# Designing a minibinder for a bacterial glyoxalase-family protein

The target is a bacterial glyoxalase/fosfomycin resistance/dioxygenase domain-containing protein.

Target sequence: MNPKTAREAEAAEFGRKLRGFGINLIVKDVLASVNFLREVLQMKVHRDNQDFAVVQSGRTYFQLHADHTYHSNPLPSLLPQEGARGAGVELRLYEIDPDECEVRARKLDFVILKKSEDRPHGLRECYILDNDGYCWVPSRTTENKSNNS

Starting binder sequence: GREYTREELEAMLEEAKELVRRYGRRSKNYATFLRLLPHIERLIEDGDYEQAASLLEQIIRMGRKAARQ

Computed backbone of the complex, before any changes:
């Protein structure tokens, strides 16, 4: 493949380096989504513009892609016109303090579906909806519950 | 963590419904609010008052903010 522009060559080089499991979230407004990820979840954002963003959480990377970049790809047509995207999916984050995320989300008027709470599966977690209704679940381990008597 | 009676929660639910009906389209969360209202009604019926209150407080706060725009 012989890309025609420097952006195409850079994108192809980046794509060839991807390994493992990945997620591309299809979003209505990349910069608004970047704002959520930075302000609520304190993620690091690389190479963001109106078309896409590369986002880092710990050692994991994922991407945002704007609806308008999909042209003939039918996948965005399966998304609700209004309402939450990603129904049936939790975007779980580990080693991220849910109480701090909840405070920041509430300040910015993002919906908290479930407040921060200790769960039987060894995690404290909360459920936060982003701009497109994707559900993010930041969590941390519940340490030493047996020692808090 | 304020404790609410069922009657208080039912009153909050009616206020939330009215705020969403009148002003909800001004909120980025409008579609979510519409989906949550029936769920909240079932939470109250089932006695899950803490979760119902949590969602109602958010809808009312954001709905009142929308009303002032």
């Amino acid at each position: 493949m012989n890309p025609k522009t420097a952006r195409e060559a850079e994108a192809a080089e980046f794509g060839r380096k991807l390994r493992g499991f990945g997620i591309n979230l299809i979003v209505k407004d990349v910069l608004a989504s970047v704002n959520f990820l930075r302000e609520v979840l304190q993620m690091k954002v690389h190479r963001d513009n109106q078309d896409f963003a590369v986002v880092q959480s710990g050692r994991t990377y994922f991407q945002l892609h704007a609806d308008h970049t999909y042209h003939s790809n039918p996948l965005p047509s399966l998304l609700p016109q209004e309402g939450a995207r990603g129904a049936g999916v939790e975007l779980r984050l580990y080693e991220i303090d849910p109480d701090e995320c909840e405070v920041r989300a509430r300040k910015l008027d993002f919906v908290i579906l479930k407040k921060s709470e200790d769960r039987p599966h060894g995690l404290r977690e909360c459920y936060i909806l982003d701009n497109d209704g994707y559900c993010w679940v930041p969590s941390r381990t519940t340490e030493n519950k047996s020692n808090n008597s | 963590g304020r404790e609410y009676t069922r009657e208080e929660l039912e009153a909050m639910l009616e206020e939330a419904k009215e705020l969403v009906r009148r002003y909800g389209r001004r909120s980025k969360n409008y579609a979510t609010f519409l989906r949550l209202l029936p769920h909240i009604e079932r939470l109250i019926e089932d006695g899950d008052y803490e979760q119902a209150a949590s969602l109602l407080e958010q809808i009312i706060r954001m709905g009142r903010k929308a009303a002032r725009q």

Every structure and every effect on binding described here is computed, and none has been measured.

## The binder's loop and the helices that follow it

What happens in the first trial, when the binder takes arginine in place of Lys28 and tryptophan in place of Met62? It is predicted to bind worse than the starting design. In the binder's loop, Arg28 still rests against the target's Phe110 but loses lysine's hydrogen bond to the backbone of target Leu108. On helix 3, Trp62 gives up methionine's contact with target Asp109. Either loss could matter, and neither replacement is kept.

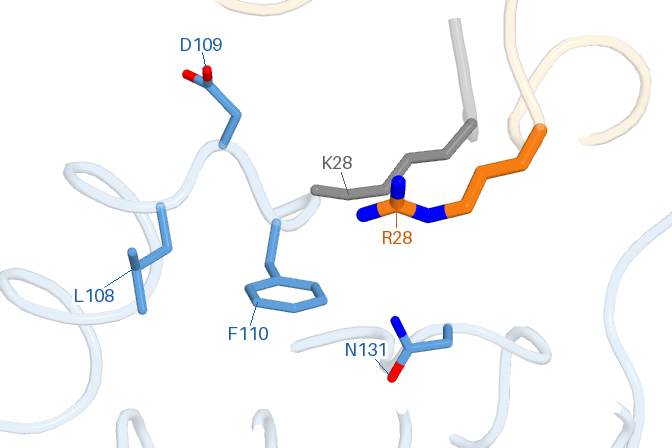
Arginine in place of Lys28 near target Leu108, Asp109, Phe110 and Asn131, with the old side chain gray, the new one orange and target residues blue. Dashes in these pictures mark polar contacts in a single prediction; some don't hold up in repeat predictions, and the text doesn't count them.

How does helix 3 fare with methionine in place of Gln51 and arginine in place of Lys65? Predicted binding is weaker, so the starting design stays. Gln51 hydrogen-bonds to the backbone of the target's Leu113, whereas the nonpolar methionine lies against target Lys114. Arg65 preserves lysine's salt bridge with target Asp109. The visible change is at position 51, but this trial cannot separate the two replacements.

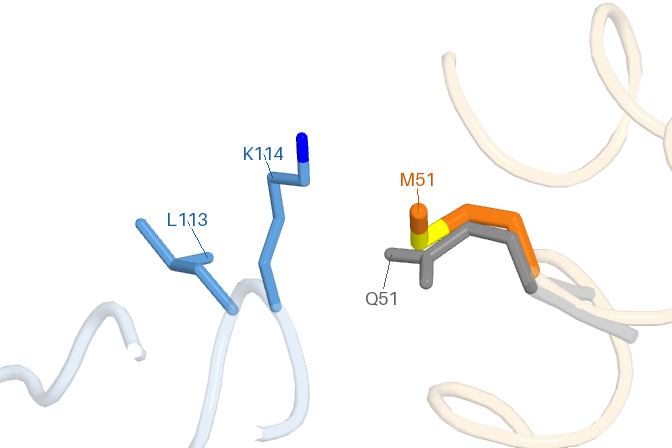
Methionine in place of Gln51, with target Leu113 and Lys114.

What about asparagine in place of Ser27, in the loop, and tyrosine in place of His39, on helix 2? The pair scores above the starting design and is carried forward. Neither original residue holds a steady contact with the target, nor does Asn27, while Tyr39 just grazes target Leu113. The binder's Ala31 and Arg35 gain contact with target Ala84, so the benefit may come indirectly, from how helix 2 settles.

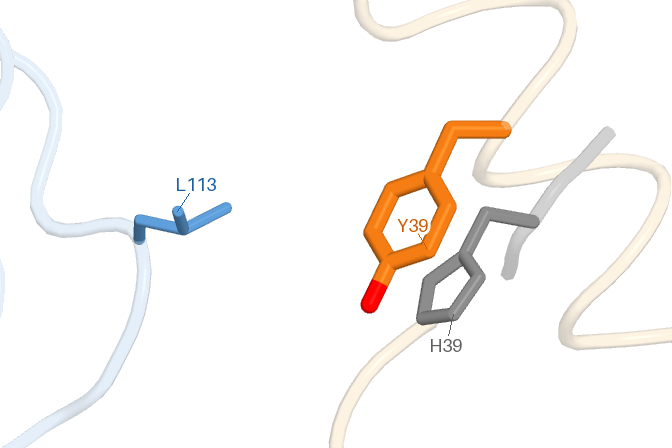
Tyrosine in place of His39, with target Leu113.

## Helix 3 along the target's Asp109 to Leu113

What follows from phenylalanine in place of Leu55 together with valine in place of Met62? The design scores far below the best design so far, and both are dropped. Position 55 still meets the target's Leu113 and position 62 still meets its Asp109, but the binder's Lys28 loses a hydrogen bond to the Asp109 backbone. A rigid ring and a short, branched side chain may reach the same partners yet fit them less well.

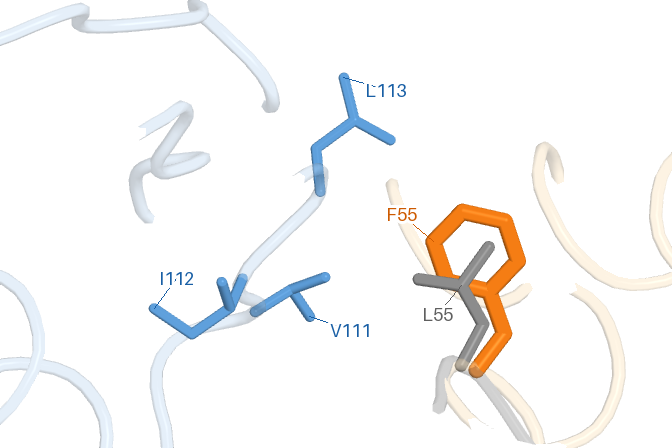
Phenylalanine in place of Leu55, with target Val111, Ile112 and Leu113.

How does the binder respond to tyrosine in place of both Leu55 and Gln58? Predicted binding is greatly reduced, and the pair is discarded. Leu55 normally lies against the target's Leu113, while Gln58 touches target Ile112 and hydrogen-bonds to its backbone. Two large rings might crowd this stretch, but the complex cannot be modelled with confidence, so their contacts are unknown.

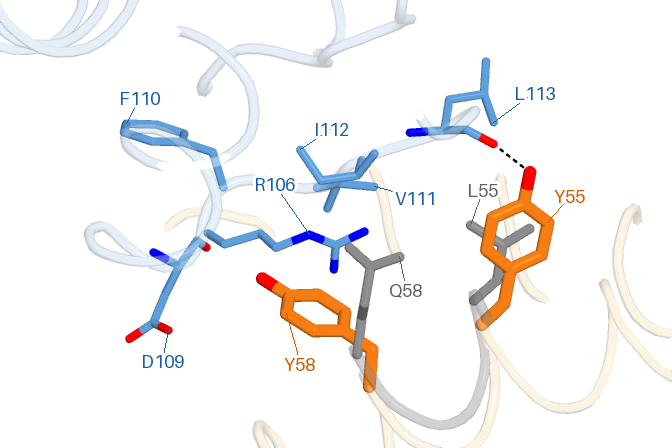
Tyrosines in place of Gln58 and Leu55, with target Arg106 and Asp109 through Leu113.

What does isoleucine in place of Met62 do alone? The modelled interaction gets weaker, so methionine stays. Isoleucine keeps the contact with the target's Asp109, and the binder's Lys65 adds one there, but Lys28 again loses its hydrogen bond to that residue's backbone. Like valine, isoleucine branches close to the main chain, which may suit this helical position less well than flexible methionine.

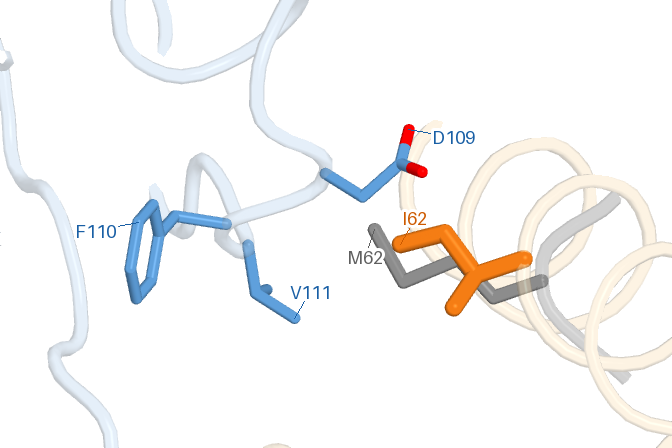
Isoleucine in place of Met62, with target Asp109, Phe110 and Val111.

## Helices 2 and 3 around the target's Val111

What is the effect of tyrosine in place of Leu36, on helix 2, with tryptophan in place of Met62? The binder is predicted to bind far worse, and neither is retained. Leu36 only brushes the target's Val111, Leu113 and Leu129; tyrosine presses against the last two, and Trp62 reaches target Phe110 as well as Asp109. Meanwhile, binder Lys28 loses its bond to the Asp109 backbone and binder Ala31 leaves target Ala84. The added bulk may displace neighbouring contacts.

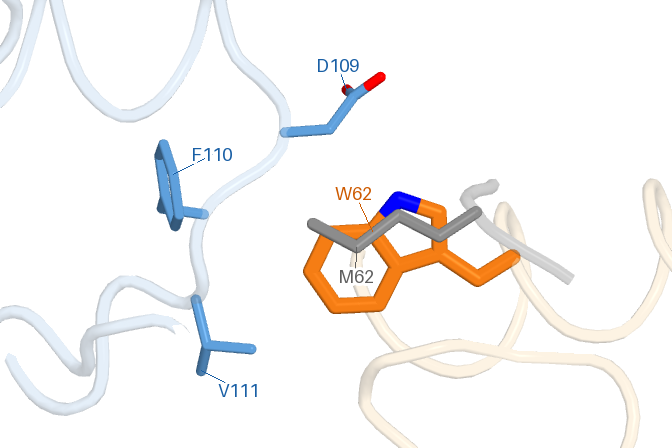
Tryptophan in place of Met62, with target Asp109, Phe110 and Val111.

Suppose the binder has glutamine in place of Leu36 and phenylalanine in place of Tyr39: what then? Predicted binding is much weaker, and both are rejected. Gln36 keeps only a faint contact with the target's Leu113, and Phe39 loses tyrosine's light touch on it. Binder Lys28 also lets go of target Leu108, Asp109 and Phe110. A polar amide probably suits this hydrophobic patch poorly, though its effect is not isolated.

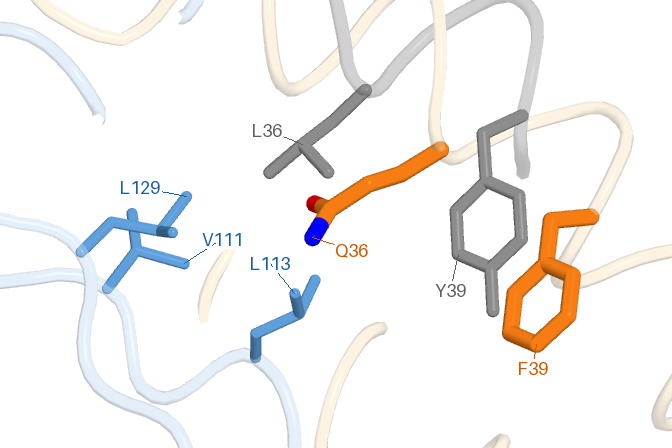
Glutamine in place of Leu36 and phenylalanine in place of Tyr39, with target Val111, Leu113 and Leu129.

Where do phenylalanine in place of Ala31 and isoleucine in place of Gln58 lead? They score far below the best design so far and are set aside. Small Ala31 sits against the target's Gly83 and Ala84, whereas the ring meets target Glu82. Ile58 still touches target Ile112, but its side chain cannot hydrogen-bond to that backbone. The binder's Phe33, Leu36 and Ser54 gain contacts while Lys28 loses its hydrogen bonds and packing, suggesting that the binder shifts.

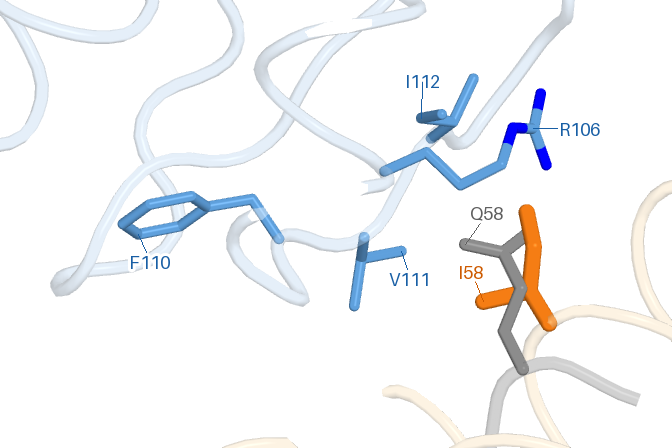
Isoleucine in place of Gln58, with target Arg106, Phe110, Val111 and Ile112.

What comes of valine in place of Thr32, on helix 2? Predicted binding is improved, and this becomes the best design so far. Threonine contacts the target's Leu129; valine contacts both Leu129 and Val111. Binder Met62 also reaches target Val111, although binder Ala31 slips off target Ala84. Valine has nearly threonine's shape, with a methyl for the hydroxyl, so it probably matches these nonpolar neighbours without needing more room.

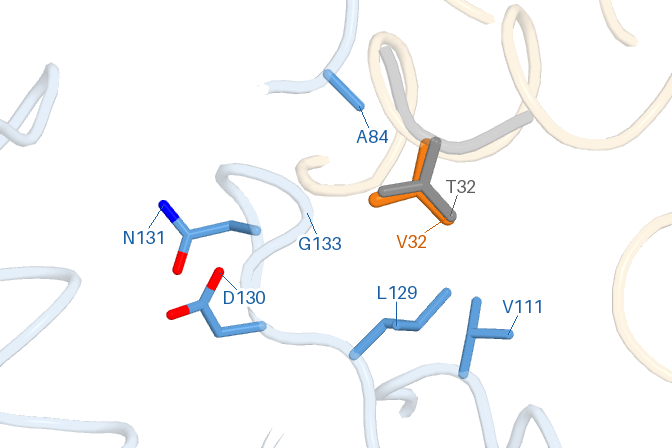
Valine in place of Thr32, with target Ala84, Val111, Leu129, Asp130, Asn131 and Gly133.

One helical turn along, what does methionine in place of Leu36 do? The design is predicted to bind worse, so leucine remains. Methionine makes firmer contact with the target's Leu129 but gives up leucine's light contacts with target Val111 and Leu113. Leucine's compact, forked shape may fit among all three better than a longer chain.

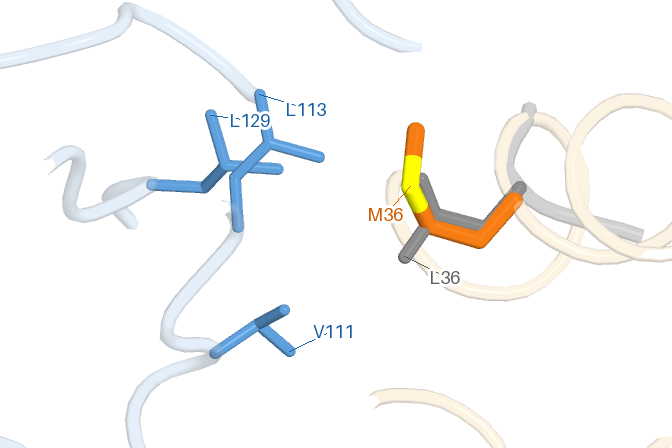
Methionine in place of Leu36, with target Val111, Leu113 and Leu129.

## The binder against the target's loops

How does a trial go with tyrosine in place of Lys28 and isoleucine in place of Leu34? The modelled interaction gets much weaker, and neither is adopted. Lys28 bonds to the backbones of the target's Leu108 and Asp109 and lies against its Phe110; tyrosine meets target Asn131 instead. Ile34 loses leucine's contact with target Glu82. Despite some new contacts elsewhere, binder Asn29 loses its bond to the Asp109 backbone and binder Val32 leaves target Val111, suggesting that the loop has lost its anchorage.

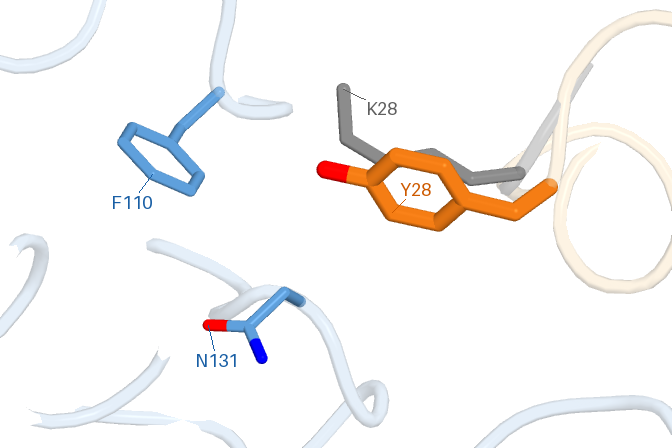
Tyrosine in place of Lys28, with target Phe110 and Asn131 and the old binder laid onto the new pose.

What results from methionine in place of both Arg35 and Arg61? Predicted binding is stronger, and both replacements are carried forward. On helix 2, Met35 keeps arginine's contact with the target's Ala84 without its backbone hydrogen bond, and binder Ala31 regains Ala84. On helix 3, Met61 gives up a salt bridge and only skims target Asp109. Nonpolar packing around Ala84 may outweigh the lost polar bonds, but the credit belongs to the pair.

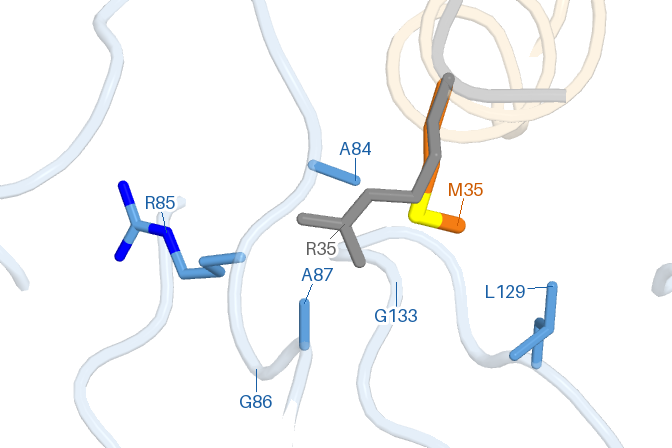
Methionine in place of Arg35, with target Ala84 through Ala87, Leu129 and Gly133.

What if the binder takes arginine in place of Met61, along with arginine in place of Lys17? Predicted binding is essentially unchanged, so the best design so far stands. Position 17, on helix 1, has no steady target contact with either residue. Arg61 restores the salt bridge with the target's Asp109 to no evident benefit, hinting that position 35 mattered more in the previous trial.

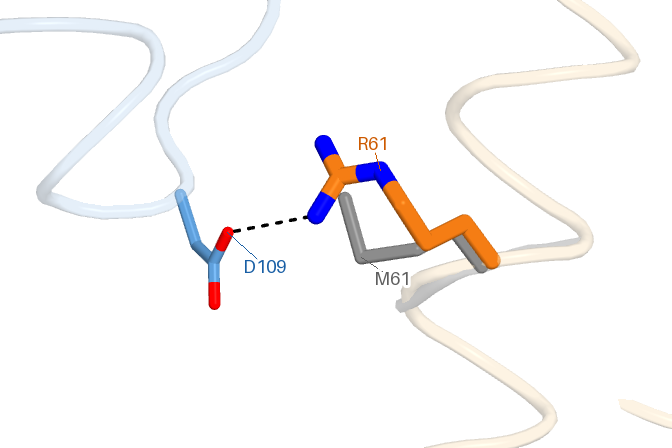
Arginine in place of Met61, with target Asp109.

## The edges of the interface and helix 3

What does glutamate in place of Gln51 change? The design scores about level with the best design so far, and glutamine stays. Glutamate cannot donate glutamine's hydrogen bond to the backbone of the target's Leu113, and it only brushes that residue and target Lys114. The bond appears dispensable, unless attraction to the lysine compensates.

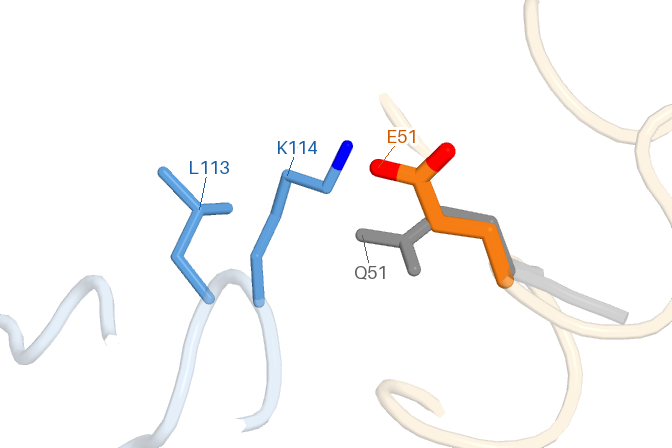
Glutamate in place of Gln51, with target Leu113 and Lys114.

How does phenylalanine in place of Met61 compare? The modelled interaction is about as strong as before, and methionine is kept. Both side chains make only glancing contact with the target's Asp109. Since arginine also fares similarly, this position seems to contribute little.

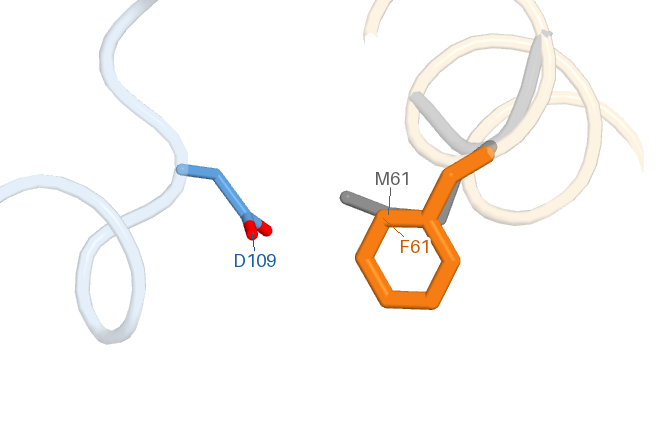
Phenylalanine in place of Met61, with target Asp109.

What happens with aspartate in place of Arg25, on helix 1, and lysine in place of Tyr39? The binder is predicted to bind about equally well, and the pair is not taken up. Asp25 loses arginine's salt bridge with the target's Glu82, while Lys39 sits more firmly against target Leu113 than tyrosine does. The effects may cancel, or both may be small.

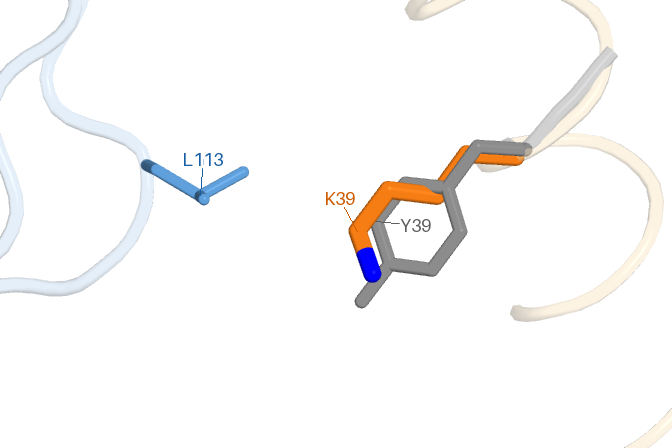
Lysine in place of Tyr39, with target Leu113.

And leucine in place of Met62? Predicted binding is about the same, so methionine remains. Methionine spans the target's Asp109, Phe110 and Val111; leucine retains only Asp109, and binder Lys28 loses its bond to that backbone. That bond also disappears with isoleucine, so its loss alone is unlikely to explain isoleucine's result. Leucine branches farther from the main chain, which may suit the helix better.

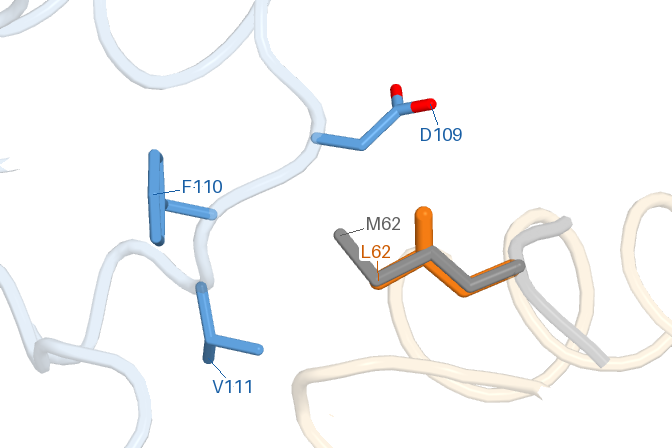
Leucine in place of Met62, with target Asp109, Phe110 and Val111.

What comes of arginine in place of Gln58 with tyrosine in place of Lys65? Predicted binding is sharply reduced, and neither is kept. Arg58 abandons the target's Ile112 for a salt bridge with its Asp109 and a hydrogen bond to its Phe110 backbone, coming close to the like-charged target Arg106. Tyr65 loses lysine's salt bridge with Asp109, and the binder's Lys28, Leu55 and Met62 each lose a contact. Repulsion and disturbed packing may both contribute.

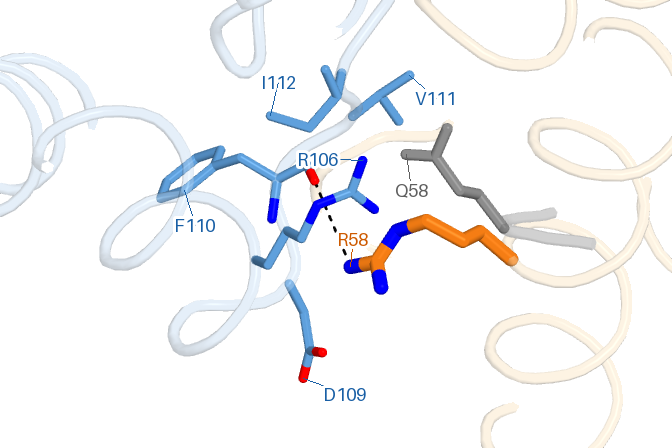
Arginine in place of Gln58, with target Arg106 and Asp109 through Ile112.

## What this target wants from a binder

The best design overall has asparagine in place of Ser27, valine in place of Thr32, tyrosine in place of His39, and methionine in place of both Arg35 and Arg61. It scores far above the starting design, with a confidently predicted interface.

Final binder sequence: GREYTREELEAMLEEAKELVRRYGRRNKNYAVFLMLLPYIERLIEDGDYEQAASLLEQIIMMGRKAARQ

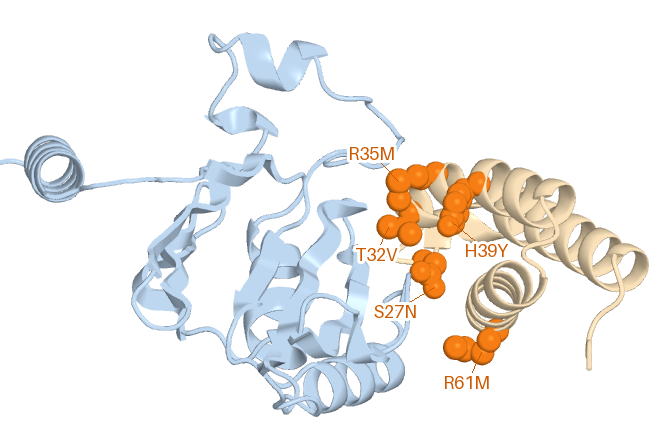
The whole final complex, with the target pale blue, the binder pale orange and side chains that differ from the start as orange spheres.

The predictions favor polar groups that meet the target's backbone: binder Lys28 at Leu108 and Asp109, Asn29 at Asp109, and Gln58 at Ile112, with binder Lys65 pairing with the charge of target Asp109. Every trial that changes Lys28, Gln58 or Lys65 lowers predicted binding, though each includes a second replacement, and Asn29 is never varied.

Between these anchors, the predictions favor modestly sized nonpolar side chains. The clearest cases are binder Val32 against target Val111 and Leu129, leucine at 36 beside it, and methionine or leucine at 62 by target Asp109. Binder Leu55 covers target Leu113, and binder Ala31 and Met35 meet target Ala84. Binder positions 39, 51 and 61 appear more tolerant.

The predictions disfavor isoleucine or valine at binder position 62 and methionine at 36. On the evidence of paired replacements, they also argue against aromatic rings at 28, 31, 36, 55, 58 and 62, glutamine at 36, and a positive charge at 58 near the target's Arg106.